User: The target is an archaeal transcription regulator TrmB N-terminal domain-containing protein.

Target sequence: MVSMEQVENDMARELMVSMDVIKVYMLLIRKGMLNAREIADELKIDISKVNDALSNLLRDGACIEINGRYEALNPRFAVTNMYRMLCLRMNREVKRNERIDGIASILEKVYDDARR

Starting antibody Fv, with heavy (HC) and light (LC) chains each numbered sequentially: VH: QVQLVQSGGEVKKPGASVKVSCKASGYIFDYHARSWVRQAPGQGLEWMGWIAREEGKTNYEQKFQGRVTMTTDTSTGTAYMELRSLTSDDTAVYYCARSLARGIFFPGSGTLLVWGQGTTVTVSS VL: DIQLTQSPDSLAVSLGERATINCKSSQSLYDEENEVSLLAWYQQKPGQPPKLLIYWLSQRLSGVPDRFSGSGSGTDFTLTISSLQAEDVAVYYCQQSGNELATFGGGTKVDIK

The predicted pose of the binder on its target:
């Protein structure tokens, strides 16, 4: 059994993104739709870092914006989308990645539990 | 607040062209494709095509190939749809919409999350 | 060319009762790579643009009441409203939402009986 902290560290490593990106994404899957100020207050980080993280998540198709608020896409798709975008940026062939699939599966359960 | 604001309604004669604008406002991060959907009076939704903002790629429904041109102005966040050689069958409300996910690289990129208010185009002789 | 056929064209349901809307595709909408069906459901009220309810078969958008659910497989899809409310009176559209093309169903008008 791996801890959620290990999953988050693995996710940051495999996707080559900052821990701020992971923290914002994890907050959104747990809490649902939030605006940037609410995210900054909850995570106790500067709003500029939140906006940078949101920019990364939006660019990679991991969250959506509705009326100034942000909602995480289901990890089954969001984590896969982030991986595809990484492959494209690195000029790599997009293939199934068992570690990414495993992370996505674990996070989908967190996402589903938060929504019942 | 994120909105798609479309240009006002237009009355056109057969054979004319119409160009509808769709401006995104309140967006901090606009990486998403713009789609155009029309709805004739009392009818269902008809997808016309989309334009990917970053790649500039367009994809038009076959029915509109050769009559439609979709463009973007990234400096203003505005998308345009021009429909040429109008007939009375083109009388409809024209919607622009923003896709759920970025670009053509993601499954379900045709899913339309944010919709403009619609632009009524009336073609009468 | 993917065709979507909705049934019924119109439906009258008593308040609080279940409404069931069907959508059938001429081709499978199942995306093997992502293990999901690329189908969406929209609600449209008179004088308004359509509103996305459900994407990727069963993913309900935040703010959409949980009485709305999507299900199905391959070519046969269903939108269910478990307990119809007055505000649910609308036309409902399914949409094939693939990467390159999109197709809407013909719509199903839902009214209160």
């Amino acid at each position: 059994m791996v801890s959620m902290e290990q999953v988050e560290n693995d996710m940051a490593r495999e996707l080559m993104v900052s821990m701020d990106v992971i923290k914002v994404y994890m907050l959104l899957i747990r809490k649902g739709m939030l605006n940037a100020r609410e995210i900054a207050d909850e995570l106790k980080i500067d709003i500029s870092k939140v906006n940078d993280a949101l920019s990364n998540l939006l660019r990679d198709g991991a969250c959506i914006e509705i009326n100034g608020r942000y909602e995480a896409l289901n990890p089954r798709f969001a984590v896969t989308n982030m991986y595809r975008m990484l492959c494209l940026r690195m000029n790599r062939e997009v293939k199934r990645n068992e570690r990414i699939d495993g992370i996505a599966s674990i996070l989908e359960k967190v996402y589903d539990d938060a929504r019942r | 607040q994120v909105q798609l604001v479309q240009s006002g309604g237009e009355v056109k004669k057969p054979g004319a062209s119409v160009k509808v604008s769709c401006k995104a406002s309140g967006y901090i991060f606009d990486y998403h494709a713009r789609s155009w959907v029309r709805q004739a009076p009392g009818q269902g939704l008809e997808w016309m095509g989309w334009i990917a903002r970053e790649e500039g790629k367009t994809n038009y429904e076959q029915k509109f190939q050769g009559r439609v041109t979709m463009t973007t102005d990234t400096s203003t966040g505005t998308a345009y749809m021009e429909l040429r050689s109008l007939t009375s069958d083109d009388t409809a409300v024209y919607y622009c919409a923003r896709s759920l996910a970025r670009g053509i690289f993601f499954p379900g990129s045709g899913t339309l999350l944010v919709w403009g208010q619609g632009t009524t185009v009336t073609v009468s002789s | 060319d993917i065709q979507l056929t909705q049934s019924p064209d119109s439906l009258a349901v008593s308040l609080g009762e279940r409404a069931t809307i069907n959508c059938k595709s001429s081709q499978s909408l199942y995306d093997e790579e992502n293990e999901v069906s690329l189908l969406a459901w929209y609600q449209q009220k008179p004088g308004q643009p359509p509103k996305l309810l459900i994407y990727w078969l069963s993913q309900r958008l935040s703010g959409v009441p949980d009485r709305f659910s999507g299900s199905g497989s391959g070519t046969d899809f269903t939108l269910t409203i478990s307990s119809l409310q007055a505000e649910d009176v609308a036309v409902y559209y399914c949409q094939q939402s693939g990467n390159e093309l999109a197709t809407f169903g013909g719509g199903t008008k839902v009214d209160i009986k």

All structures and binding effects here are computed, and none has been tested experimentally.

Is a variant with HC phenylalanine 106 to alanine, LC asparagine 34 to glutamine and LC tyrosine 55 to isoleucine predicted to retain less affinity than the starting design?

Reply: Yes, far less. Originally, HC Phe106 rests against target Gly61, LC Asn34 hydrogen-bonds to target Arg84, and LC Tyr55 meets target Leu73. The variant cannot be placed reliably on the target, so the cause is unclear.

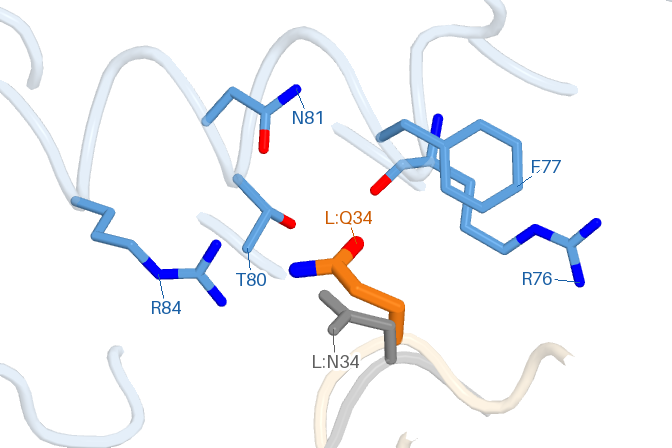
LC asparagine 34 to glutamine near target Phe77 and Arg84, with the old side chain gray, the new orange and the target blue. In every panel, a dashed line is a polar contact in that particular model; the text counts only contacts that most of the models share.

User: What would you expect HC phenylalanine 29 to tyrosine to do to binding?

Reply: Probably nothing. Either CDR-H1 ring lies against target Ser55 and Leu58, and the added hydroxyl finds no partner on the target.

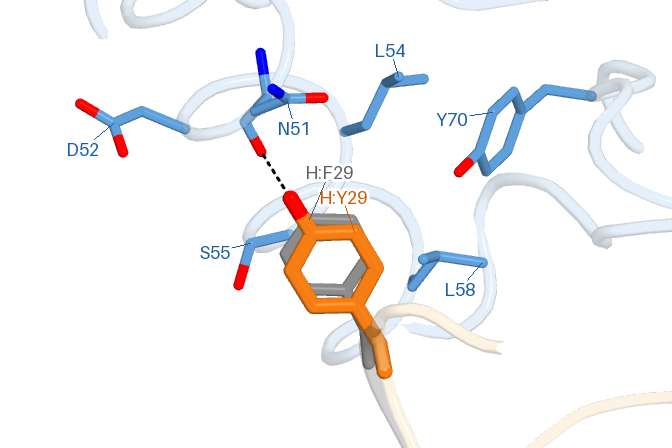
HC phenylalanine 29 to tyrosine beside target Ser55 and Leu58.

User: Is LC tyrosine 55 to asparagine predicted to give a better binder than the running best?

Reply: No, a poorer one. The framework tyrosine covers target Leu73, whereas the short, polar asparagine makes no lasting contact. LC Trp56 picks up that leucine, but apparently cannot compensate.

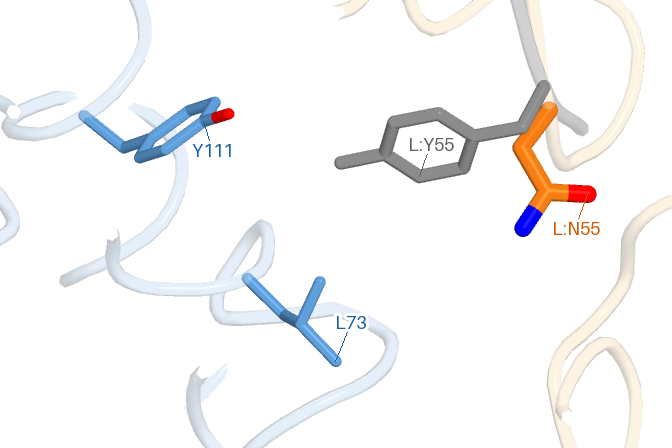
LC tyrosine 55 to asparagine near target Leu73 and Tyr111.

User: With HC phenylalanine 106 to tryptophan, is modeled binding tighter or looser?

Reply: Neither; it is about the same. The larger CDR-H3 ring gives up target Gly61 and only grazes target Leu73, Phe77 and Asn81, so its bulk seems to add little.

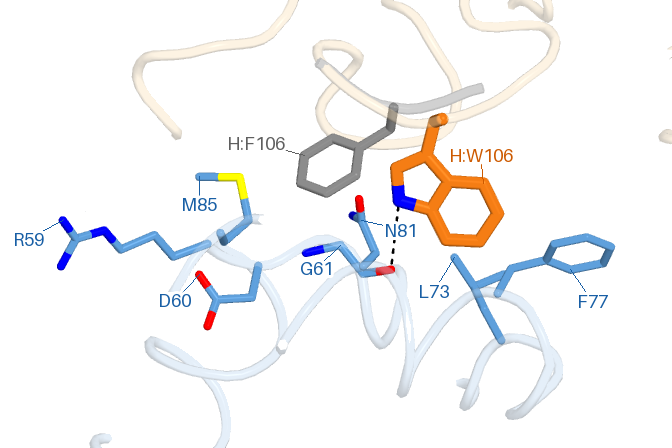
HC phenylalanine 106 to tryptophan near target Gly61, Leu73, Phe77 and Asn81.

User: Does the HC tyrosine 27 to lysine variant retain less predicted affinity?

Reply: No, it holds more and becomes the running best. The CDR-H1 tyrosine only brushes target Glu65, and lysine has no persistent partner, so the contacts do not explain the gain.

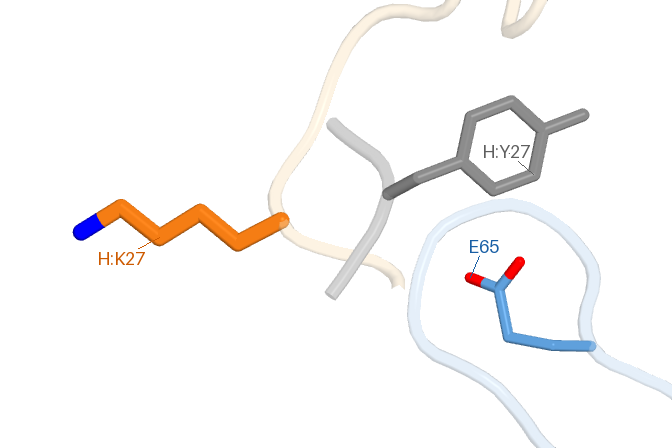
HC tyrosine 27 to lysine near target Glu65.

User: What would you expect HC leucine 100 to phenylalanine, arginine 102 to tyrosine and valine 114 to arginine to do to binding?

Reply: Probably weaken it. In CDR-H3, Phe100 keeps leucine's contacts with target Ile64 and Leu73. HC Tyr102 settles against target Leu58 and Arg59, hydrogen-bonding to the latter, and HC Arg114 bonds to target Asn67; their predecessors hardly touch the target. However, the binder shifts position, so these additions may come with a poorer overall fit.

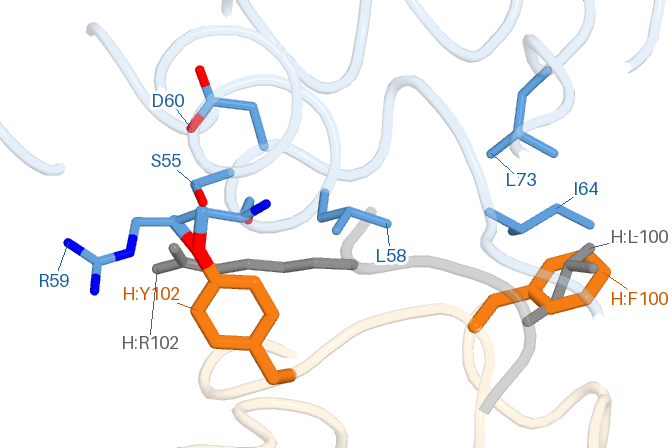
HC arginine 102 to tyrosine and leucine 100 to phenylalanine near target Arg59 and Ile64, with the old binder overlaid on the new pose.

User: Do HC glycine 103 to phenylalanine, LC asparagine 34 to tyrosine and LC serine 62 to arginine make a better predicted binder?

Reply: Yes, a far better one, and the new running best. In CDR-L1, Asn34 by now only skims target Arg76, while tyrosine lies across target Phe77, Thr80 and Asn81 and hydrogen-bonds to Asn81. In CDR-L2, Arg62 replaces serine's hydrogen bonds to target Glu71 with a salt bridge, despite the like charge of nearby target Arg115. HC Phe103 has no stable contact, but HC Phe106 gains target Asn81, Arg84 and Met85. Broader coverage of that helix plausibly helps, though no substitution is isolated.

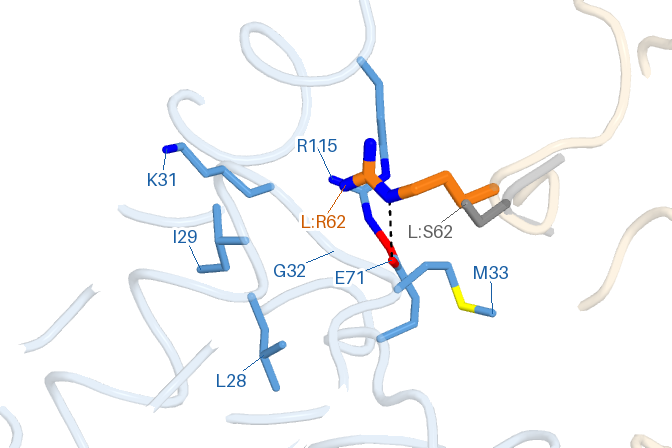
LC serine 62 to arginine near target Met33, Glu71 and Arg115.

User: With HC arginine 98 to leucine, LC glutamate 33 to glycine and LC tyrosine 55 to histidine, is modeled binding tighter or looser?

Reply: Much looser. Two salt bridges disappear, HC Arg98 to target Glu65 and LC Glu33 to target Arg84, since neither replacement is charged. LC His55 also scarcely reaches target Leu73, which tyrosine covers. Each loss could contribute.

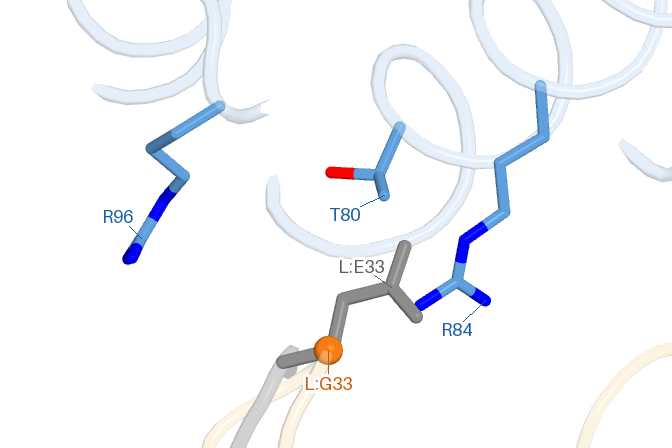
LC glutamate 33 to glycine near target Thr80, Arg84 and Arg96.

User: Does a variant with HC phenylalanine 29 to arginine, HC leucine 113 to methionine and LC glutamate 33 to glycine retain less predicted affinity?

Reply: Yes, far less. Neither residue at HC 29 engages the target steadily now. HC Met113 keeps target Ile64 but loses Ile66, and LC Gly33 again forfeits the bridge to target Arg84. LC Tyr34 gains a hydrogen bond to that arginine, perhaps a poor substitute for an opposite charge.

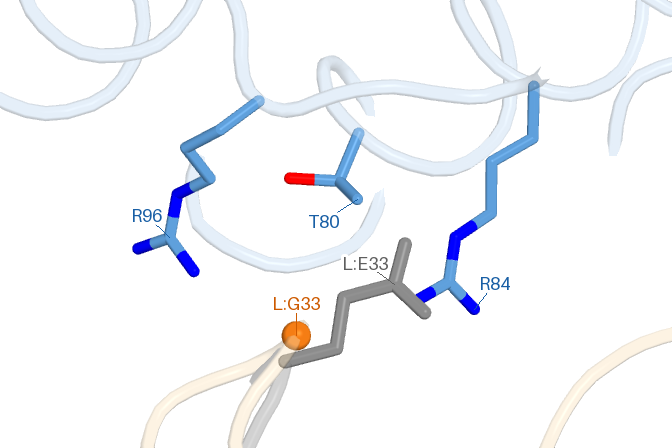
LC glutamate 33 to glycine beside target Thr80 and Arg84.

User: What would you expect HC leucine 100 to asparagine, HC phenylalanine 106 to serine and LC glutamate 35 to isoleucine to do to binding?

Reply: Probably weaken it greatly. Beforehand, HC Leu100 covers target Ile64, HC Phe106 covers target Asn81, Arg84 and Met85, and LC Glu35 is marginal. No dependable pose emerges afterward. Making two hydrophobic CDR-H3 residues polar is a plausible cause.

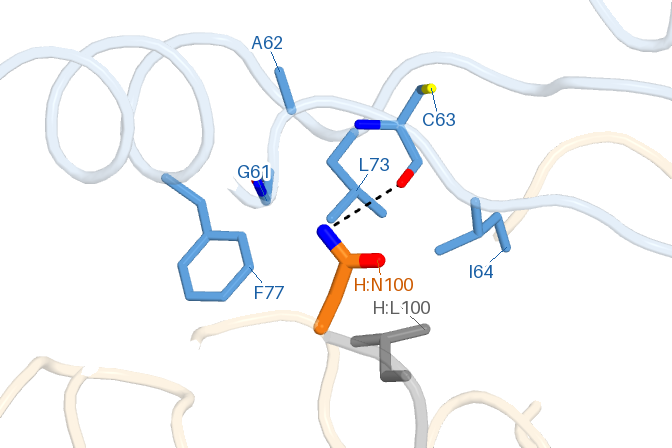
HC leucine 100 to asparagine near target Ile64 and Leu73.

User: Do HC isoleucine 28 to phenylalanine, HC tyrosine 31 to leucine and LC glutamine 59 to glutamate make a better predicted binder?

Reply: Yes, and it becomes the running best. HC Ile28 touches only target Tyr70, while phenylalanine also reaches Leu54, Ser55 and Leu58. HC Leu31 meets target Leu58 and Arg59, where tyrosine no longer holds a contact. LC Glu59 preserves glutamine's hydrogen bond to target Asn74 and contact with Phe77. Added nonpolar packing by CDR-H1 is the likeliest explanation, though the substitutions come together.

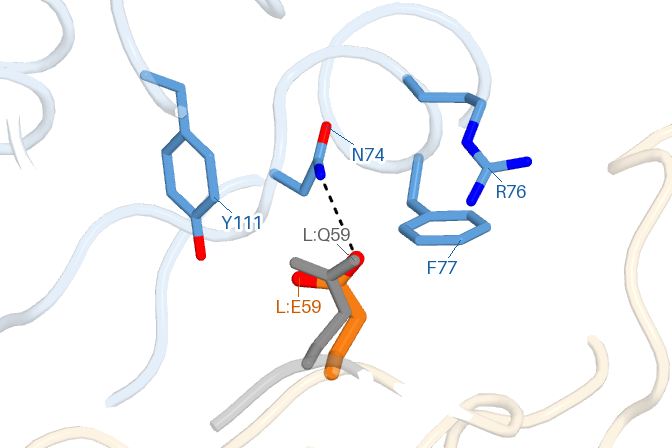
LC glutamine 59 to glutamate near target Asn74 and Phe77.

User: With HC arginine 102 to phenylalanine, is modeled binding tighter or looser?

Reply: Looser. Arginine hydrogen-bonds to the backbone of target Arg59, despite their like charges. Phenylalanine leans on target Leu58 and Arg59 but loses that bond, and HC Leu31 and Pro107 each shed a contact. The polar link seems worth more than the ring.

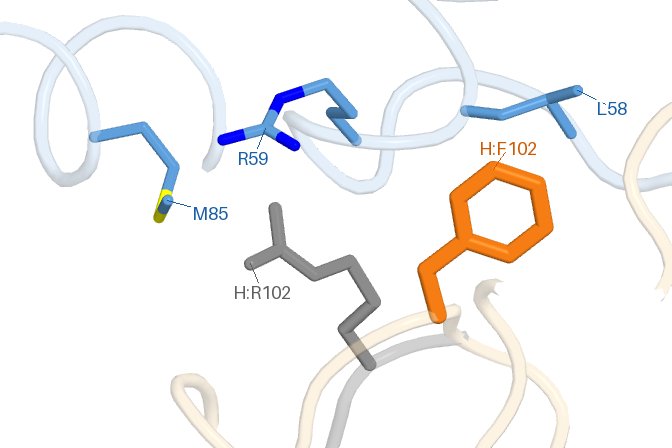
HC arginine 102 to phenylalanine beside target Leu58 and Arg59.

User: Does a variant with HC leucine 100 to lysine, alanine 101 to leucine and glycine 110 to proline retain less predicted affinity?

Reply: Yes, far less. HC Lys100 still touches target Ile64, but brings charge to a nonpolar spot. Leu101 reaches target Leu73 where alanine only grazes Gly61, and HC 110 stays unengaged. HC Gln3 and Arg102 lose hydrogen bonds to the target, suggesting a disturbed fit.

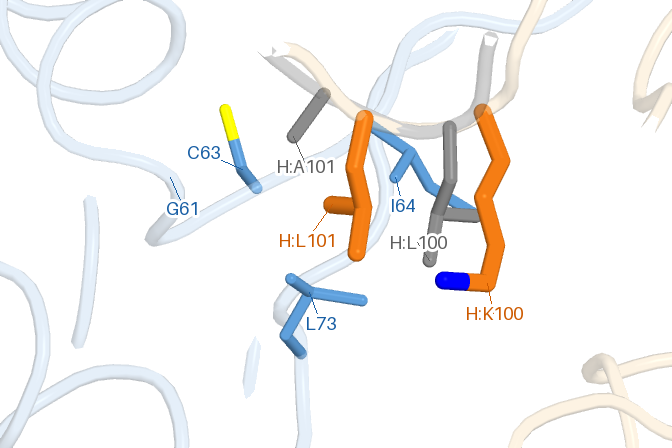
HC alanine 101 to leucine and leucine 100 to lysine near target Ile64 and Leu73.

User: What would you expect HC arginine 98 to proline, HC phenylalanine 105 to leucine and LC tyrosine 34 to histidine to do to binding?

Reply: Probably weaken it greatly. HC Pro98 loses arginine's salt bridge and backbone hydrogen bond to target Glu65. HC Leu105 keeps its backbone bond to target Arg84 but loses Met85. LC His34 still hydrogen-bonds to target Asn81 without packing against it. The losses may add up.

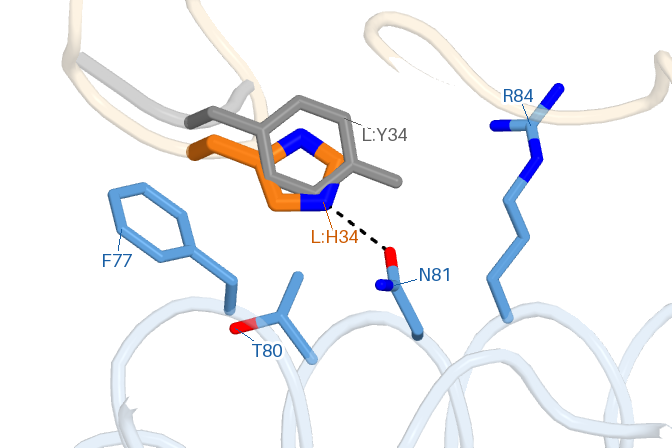
LC tyrosine 34 to histidine near target Phe77, Thr80 and Asn81.

User: Which design is best overall, and what does this target want?

Reply: The best carries HC Lys27, Phe28, Leu31 and Phe103 with LC Tyr34, Glu59 and Arg62, and is predicted to bind far better than the start.

Its sequence is: VH: QVQLVQSGGEVKKPGASVKVSCKASGKFFDLHARSWVRQAPGQGLEWMGWIAREEGKTNYEQKFQGRVTMTTDTSTGTAYMELRSLTSDDTAVYYCARSLARFIFFPGSGTLLVWGQGTTVTVSS VL: DIQLTQSPDSLAVSLGERATINCKSSQSLYDEEYEVSLLAWYQQKPGQPPKLLIYWLSERLRGVPDRFSGSGSGTDFTLTISSLQAEDVAVYYCQQSGNELATFGGGTKVDIK

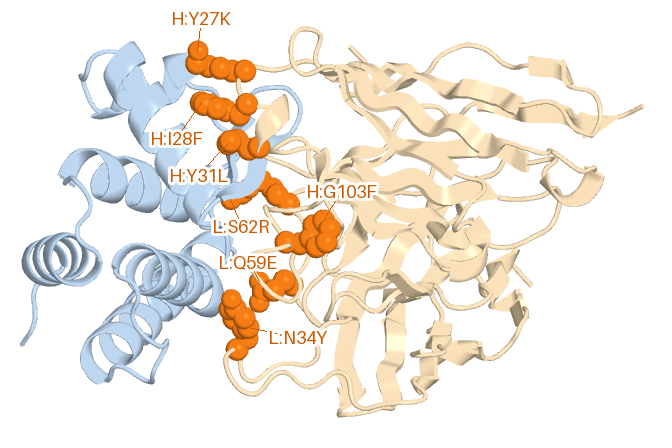
The final complex, with the target pale blue, the binder pale orange and side chains that differ from the start as orange spheres.

The predictions favor broad hydrophobic coverage: HC Phe28 and Leu31 around target Leu58, HC Leu100 and Leu113 on target Ile64, and LC Tyr55 on target Leu73. Aromatics at LC 34 and HC 105 and 106 suit the target helix from Phe77 to Met85. Opposite charges are favored too, with HC Arg98 facing target Glu65, LC Glu33 facing target Arg84 and LC Arg62 facing target Glu71.

The clearest substitutions to avoid are asparagine at LC 55 and phenylalanine at HC 102, where arginine bonds to the target backbone. On evidence from combined substitutions only, the predictions also disfavor breaking the salt bridges at HC 98 and LC 33, making HC 100 polar, or shrinking HC 106.